Side-chain swaps in an antibody against an SCP2 domain-containing protein

The target, an SCP2 domain-containing protein from Bacillaceae, has this sequence: MVDLIKAWLDEVNRKQAVRLLLKGVLFSFSVKTEQNVHTVKIENGLIFLYEEGNPPSLVKWIEAQNDVLQSILTGERKLREAVKERTAATTCTLRELLLLESLFFLAKPDITNANFTCKT

The starting antibody Fv is: VH: EVQLVESGGGVVQPGRSLRLSCAASEFTFSDHGMHWVRQAPGKGLEWVALISDGGNKKYYADSVKGRFTISRDNSKNTLYLQMNSLRAEDTAVYYCARSIVKGKWISANMDVWGQGTTVTVSS VL: EIVMTQSPAFMSATPGDKVNISCKASQDVYYRVNWYQQKPGEAAIFIIQETFFLQPGISPRFSGSGYGTDFTLTINNIESEDAAYYFCLQIKTLPLTFGGGTKVEIK

Residues are numbered sequentially along each chain, without a standard antibody scheme. Every structure and outcome here is computed, and none rests on a binding measurement.

The site spans target strand residues S30, K32, V37, W61 and E63 and the neighboring loops, including T33 to N36 and N54 to V59. VL makes most of the starting contacts, while VH W105 rests against target E63 and A64. Each candidate is compared with the reference, the best design so far.

What happens with VL Y31W? The predicted effect is strongly negative, and the swap is dropped. This CDR-L1 tyrosine lies against target K32, Q35, N36 and V37 and hydrogen bonds to the T33 backbone. With tryptophan, the antibody has no reliable placement on the target. The larger ring, lacking a hydroxyl, probably cannot reproduce that fit.

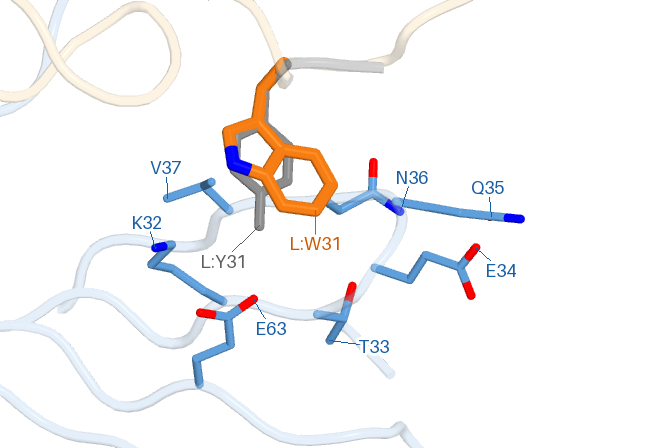
VL Y31W overlaid on the reference pose near target K32 to V37 and E63, with the old side chain gray, the new one orange and target residues blue. In every panel, a dashed line is a polar contact in that particular model; only those that persist from model to model count as bonds in the text.

How does VH V101I fare? It is predicted to bind better and becomes the reference. The valine in CDR-H3 has no lasting target contact, whereas isoleucine just grazes target R86 and A89. Nearby, VH K104 now packs against R86 and forms a backbone hydrogen bond with it. The extra carbon may help settle the loop against this edge of the site.

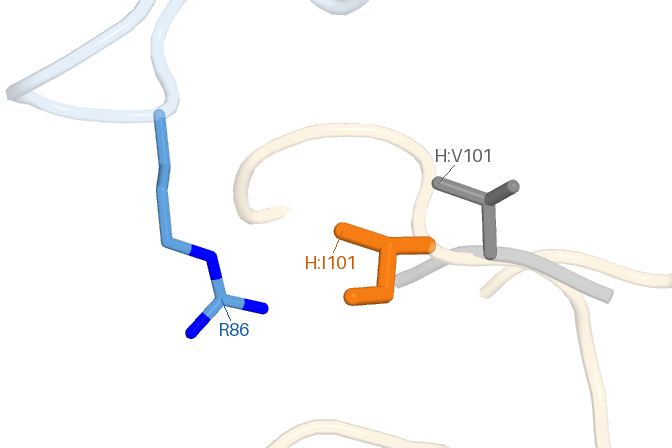
VH V101I with target R86.

What does VL Y30F do? It brings a large predicted loss and is set aside. In the reference, this CDR-L1 tyrosine both rests on target Q35 and hydrogen bonds to it. Phenylalanine removes only the hydroxyl, yet the binding pose becomes uncertain, which suggests that the polar tip matters beside the glutamine.

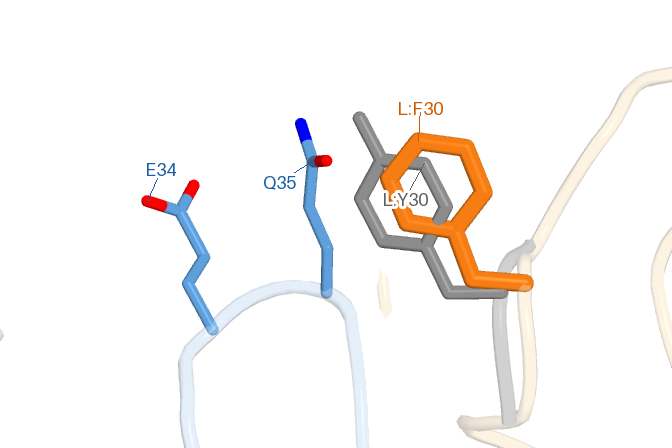
VL Y30F overlaid on the reference pose, with target E34 and Q35.

What about VL E50I? This candidate is expected to be a much weaker binder. The CDR-L2 glutamate forms a salt bridge with target K32, though it also sits near the negative E63. Isoleucine removes both attraction and repulsion, and no dependable pose remains. The salt bridge seems to be worth more than the repulsion costs, so the glutamate stays.

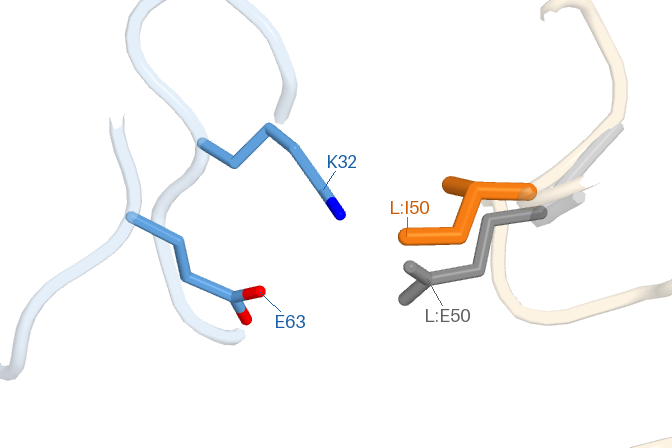
VL E50I overlaid on the reference pose, with target K32 and E63.

How does VH I101F with VL Y30R/Y31N turn out? The combination is predicted to bind far worse, and none of it is kept. It puts a bulky ring where isoleucine brushes target R86 and A89, and replaces both tyrosines along the target's Q35 loop. The complex cannot be modelled with confidence. Losing the tyrosines is a plausible cause, but the three effects cannot be separated.

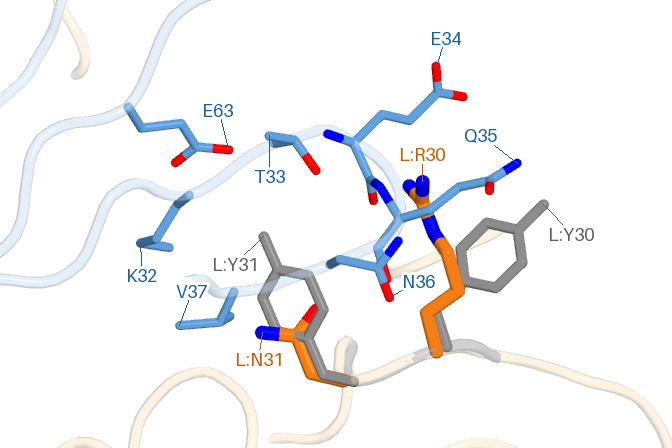
VL Y30R/Y31N overlaid on the reference pose, with target K32 to V37 and E63.

And VL E50T? It is predicted to destabilize the complex severely, leaving the reference unchanged. Threonine is polar, but it is short and uncharged and cannot replace the salt bridge to target K32. The pose is again unresolved. Taken with isoleucine, this points to a need for negative charge.

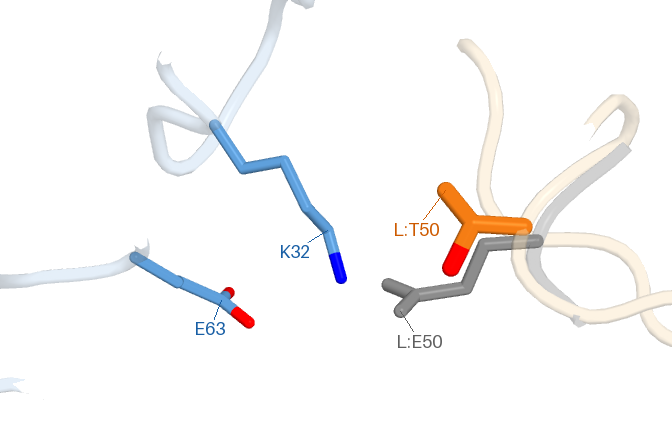
VL E50T overlaid on the reference pose, with target K32 and E63.

Where does VL Y30I lead? To a steep predicted loss, so it is discarded. Isoleucine offers neither the flat ring nor the hydroxyl that tyrosine presents to target Q35, and no trustworthy pose emerges. As with phenylalanine, a purely hydrophobic side chain seems a poor partner for this polar loop.

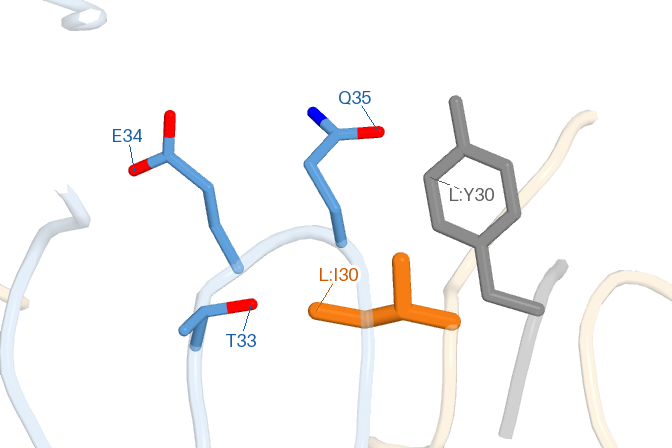
VL Y30I with target T33, E34 and Q35.

What is the effect of VL Y31G? The candidate is predicted to bind much worse and is not kept. Glycine removes the whole side chain that lies along target K32, Q35, N36 and V37, and the antibody's position becomes uncertain. Since both enlarging and removing the ring do badly, the spot probably calls for tyrosine's particular shape and chemistry.

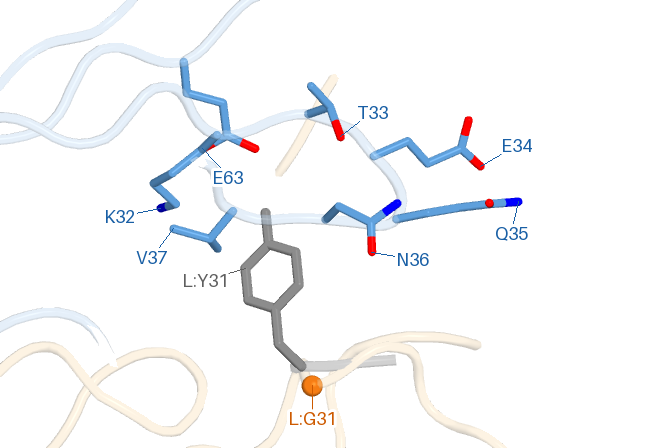
VL Y31G overlaid on the reference pose, with target K32 to V37 and E63.

How do the swaps VL Y30D/Q49L/F52L do together? Their predicted effect is heavily negative, and all are dropped. In the reference, Y30 meets target Q35, framework Q49 lightly touches target K32 and W61, and F52 in CDR-L2 covers target V37, N54 and P55. The candidate gives up two rings and a polar amide and has no convincing pose. No single swap can be blamed.

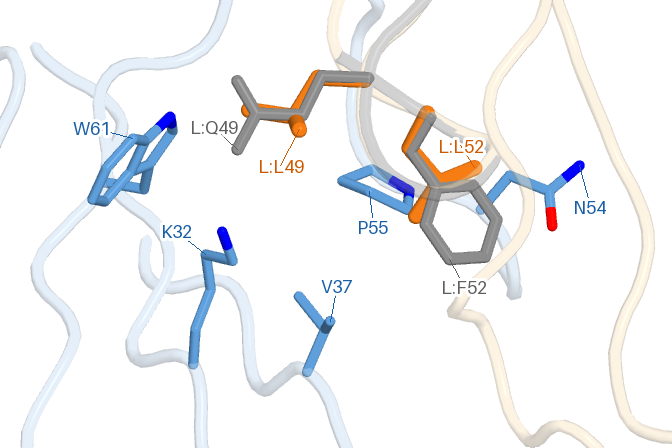
VL Q49L/F52L overlaid on the reference pose, with target K32, V37, N54, P55 and W61.

What comes of VH H32Y/K102R with VL E50D? The set is predicted to stabilize the complex, and all three enter the reference. VH position 32, in CDR-H1, makes no steady target contact with either side chain. In CDR-H3, R102 retains the lysine's salt bridge to target E63 but packs on A89 instead of E63. VL D50 keeps the salt bridge to target K32 and now also packs against it, while still lying near E63.

Elsewhere, VL F53 picks up target P55, VH K104 loses its contacts with R86, and VH W105 leaves T87. Preserving both charges while changing their reach may improve the fit, though the credit belongs to the set as a whole.

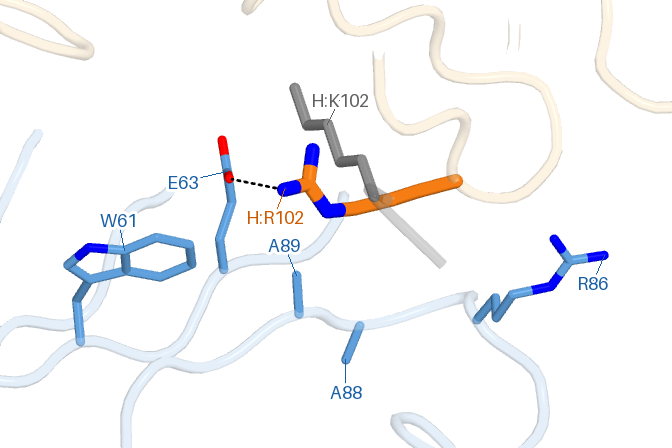
VH K102R, with the earlier binder overlaid on the new pose, near target W61, E63, R86, A88 and A89.

What does VL R32K change? It gives a predicted gain and is carried forward. The CDR-L1 arginine forms a salt bridge with target E63 and hydrogen bonds to the T33 backbone, but sits close to the target's positive K32. Lysine keeps the salt bridge and loses both the hydrogen bond and the close approach of like charges. Relief of that repulsion may explain the result.

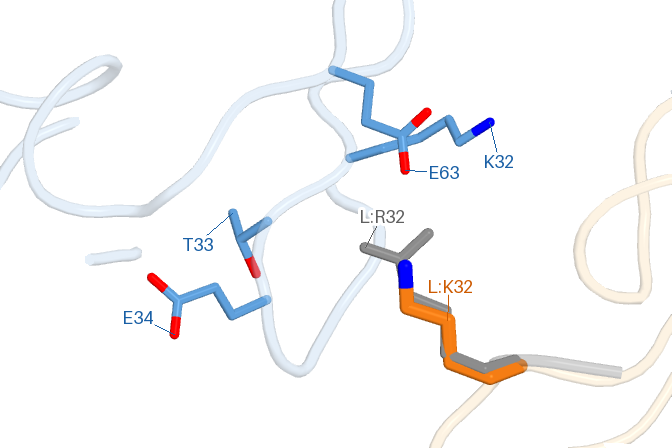
VL R32K with target K32, T33, E34 and E63.

How does VL F52V compare? It is expected to be a far weaker binder, so phenylalanine stays. The ring spans target V37, N54 and P55, whereas valine reaches only P55, and neighboring VL F53 loses its own contact with that proline. Hydrophobic character alone appears insufficient without the size to cover this patch.

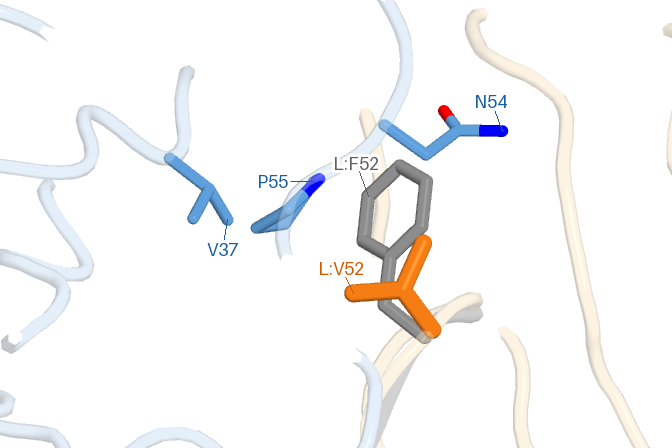
VL F52V with target V37, N54 and P55.

What happens with VL Y30S/Y31L/F53H? The predicted loss is large, and the set is rejected. Besides removing both CDR-L1 tyrosines, it puts a smaller, more polar ring in place of F53, which lies across target S30, K32, V37, P55, V59 and W61. No reliable pose is found. Histidine may suit that largely nonpolar surface poorly, but the tyrosine swaps alone could account for the outcome.

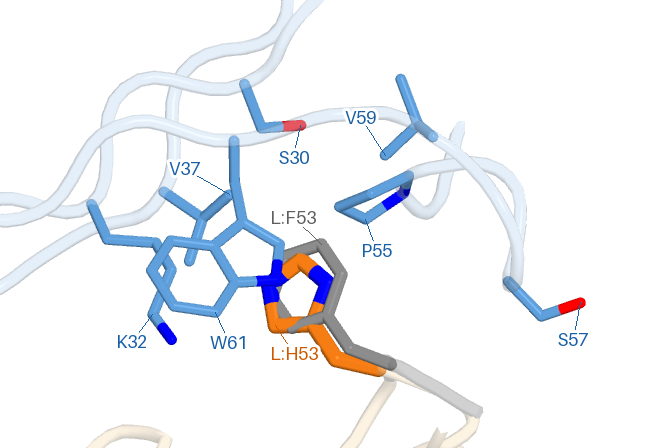
VL F53H overlaid on the reference pose, with target S30, K32, V37, P55, S57, V59 and W61.

What about VL L54R? It is predicted to bind far worse and is left out. The CDR-L2 leucine packs on target S57 and L58 and shares a backbone hydrogen bond with S57. Arginine keeps all of this and adds another hydrogen bond to S57, while VL Y31 loses its packing on target K32. These changes hardly explain so large a drop, though a charge beside L58 may be unwelcome.

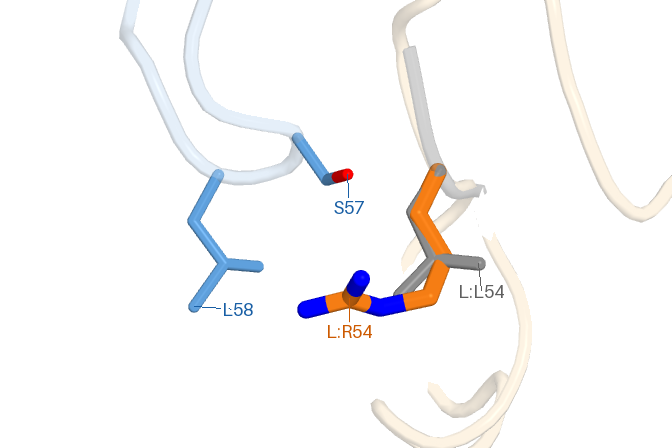
VL L54R with target S57 and L58.

What does VH G33D do? Predicted binding is essentially unchanged, and the reference stands. Neither glycine nor aspartate at this CDR-H1 position makes lasting contact with the target, so the added charge apparently has no partner there.

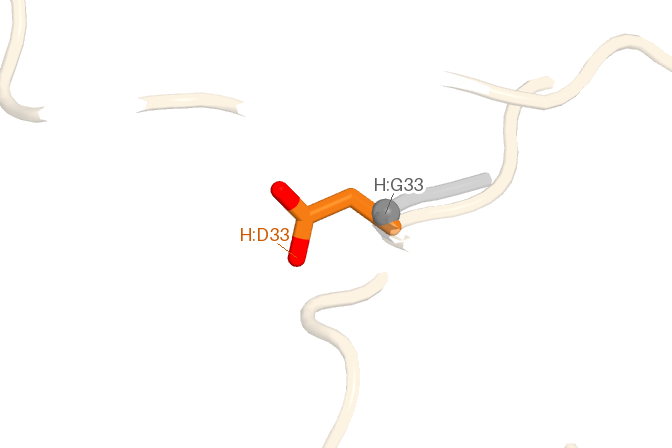
VH G33D, with no target residue close enough to be drawn.

The best design overall carries VH H32Y/V101I/K102R and VL R32K/E50D, and is predicted to bind far better than the start. Its sequence is: VH: EVQLVESGGGVVQPGRSLRLSCAASEFTFSDYGMHWVRQAPGKGLEWVALISDGGNKKYYADSVKGRFTISRDNSKNTLYLQMNSLRAEDTAVYYCARSIIRGKWISANMDVWGQGTTVTVSS VL: EIVMTQSPAFMSATPGDKVNISCKASQDVYYKVNWYQQKPGEAAIFIIQDTFFLQPGISPRFSGSGYGTDFTLTINNIESEDAAYYFCLQIKTLPLTFGGGTKVEIK

Its interface is modelled with confidence. Target R86 forms salt bridges with VH D31 and D53 and a backbone hydrogen bond with VH G103. VH R102 rests on A89, without a steady salt bridge to E63 in this model, and VH W105 packs on E63 and Q65. VL Y67 keeps its hydrogen bonds to target Q35 and N36.

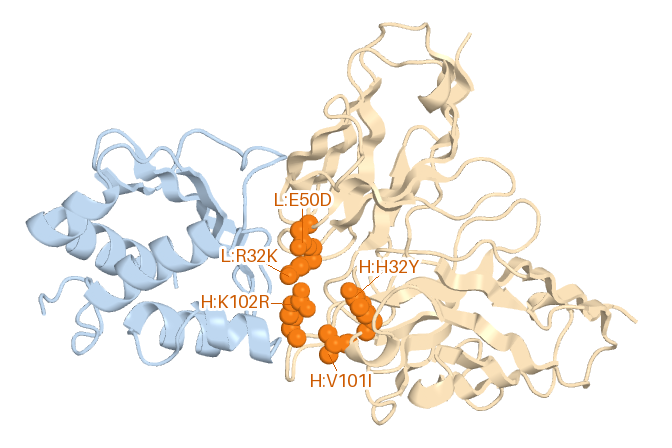
The whole final complex, with the target pale blue, the binder pale orange and side chains that differ from the start as orange spheres.

For this target, the predictions favor tyrosines at VL 30 and 31 along the Q35 loop, large hydrophobic rings at VL 52 and 53 over V37 and P55, and leucine at VL 54 beside L58. They favor complementary charges, with an acid at VL 50 facing target K32 and lysine over arginine at VL 32 facing E63. On VH, they favor isoleucine over valine at 101, while arginine at 102 and tyrosine at 32 are supported only in combination with VL D50. The changes to avoid are replacing either CDR-L1 tyrosine, removing the charge at VL 50, shrinking VL F52 and placing arginine at VL 54.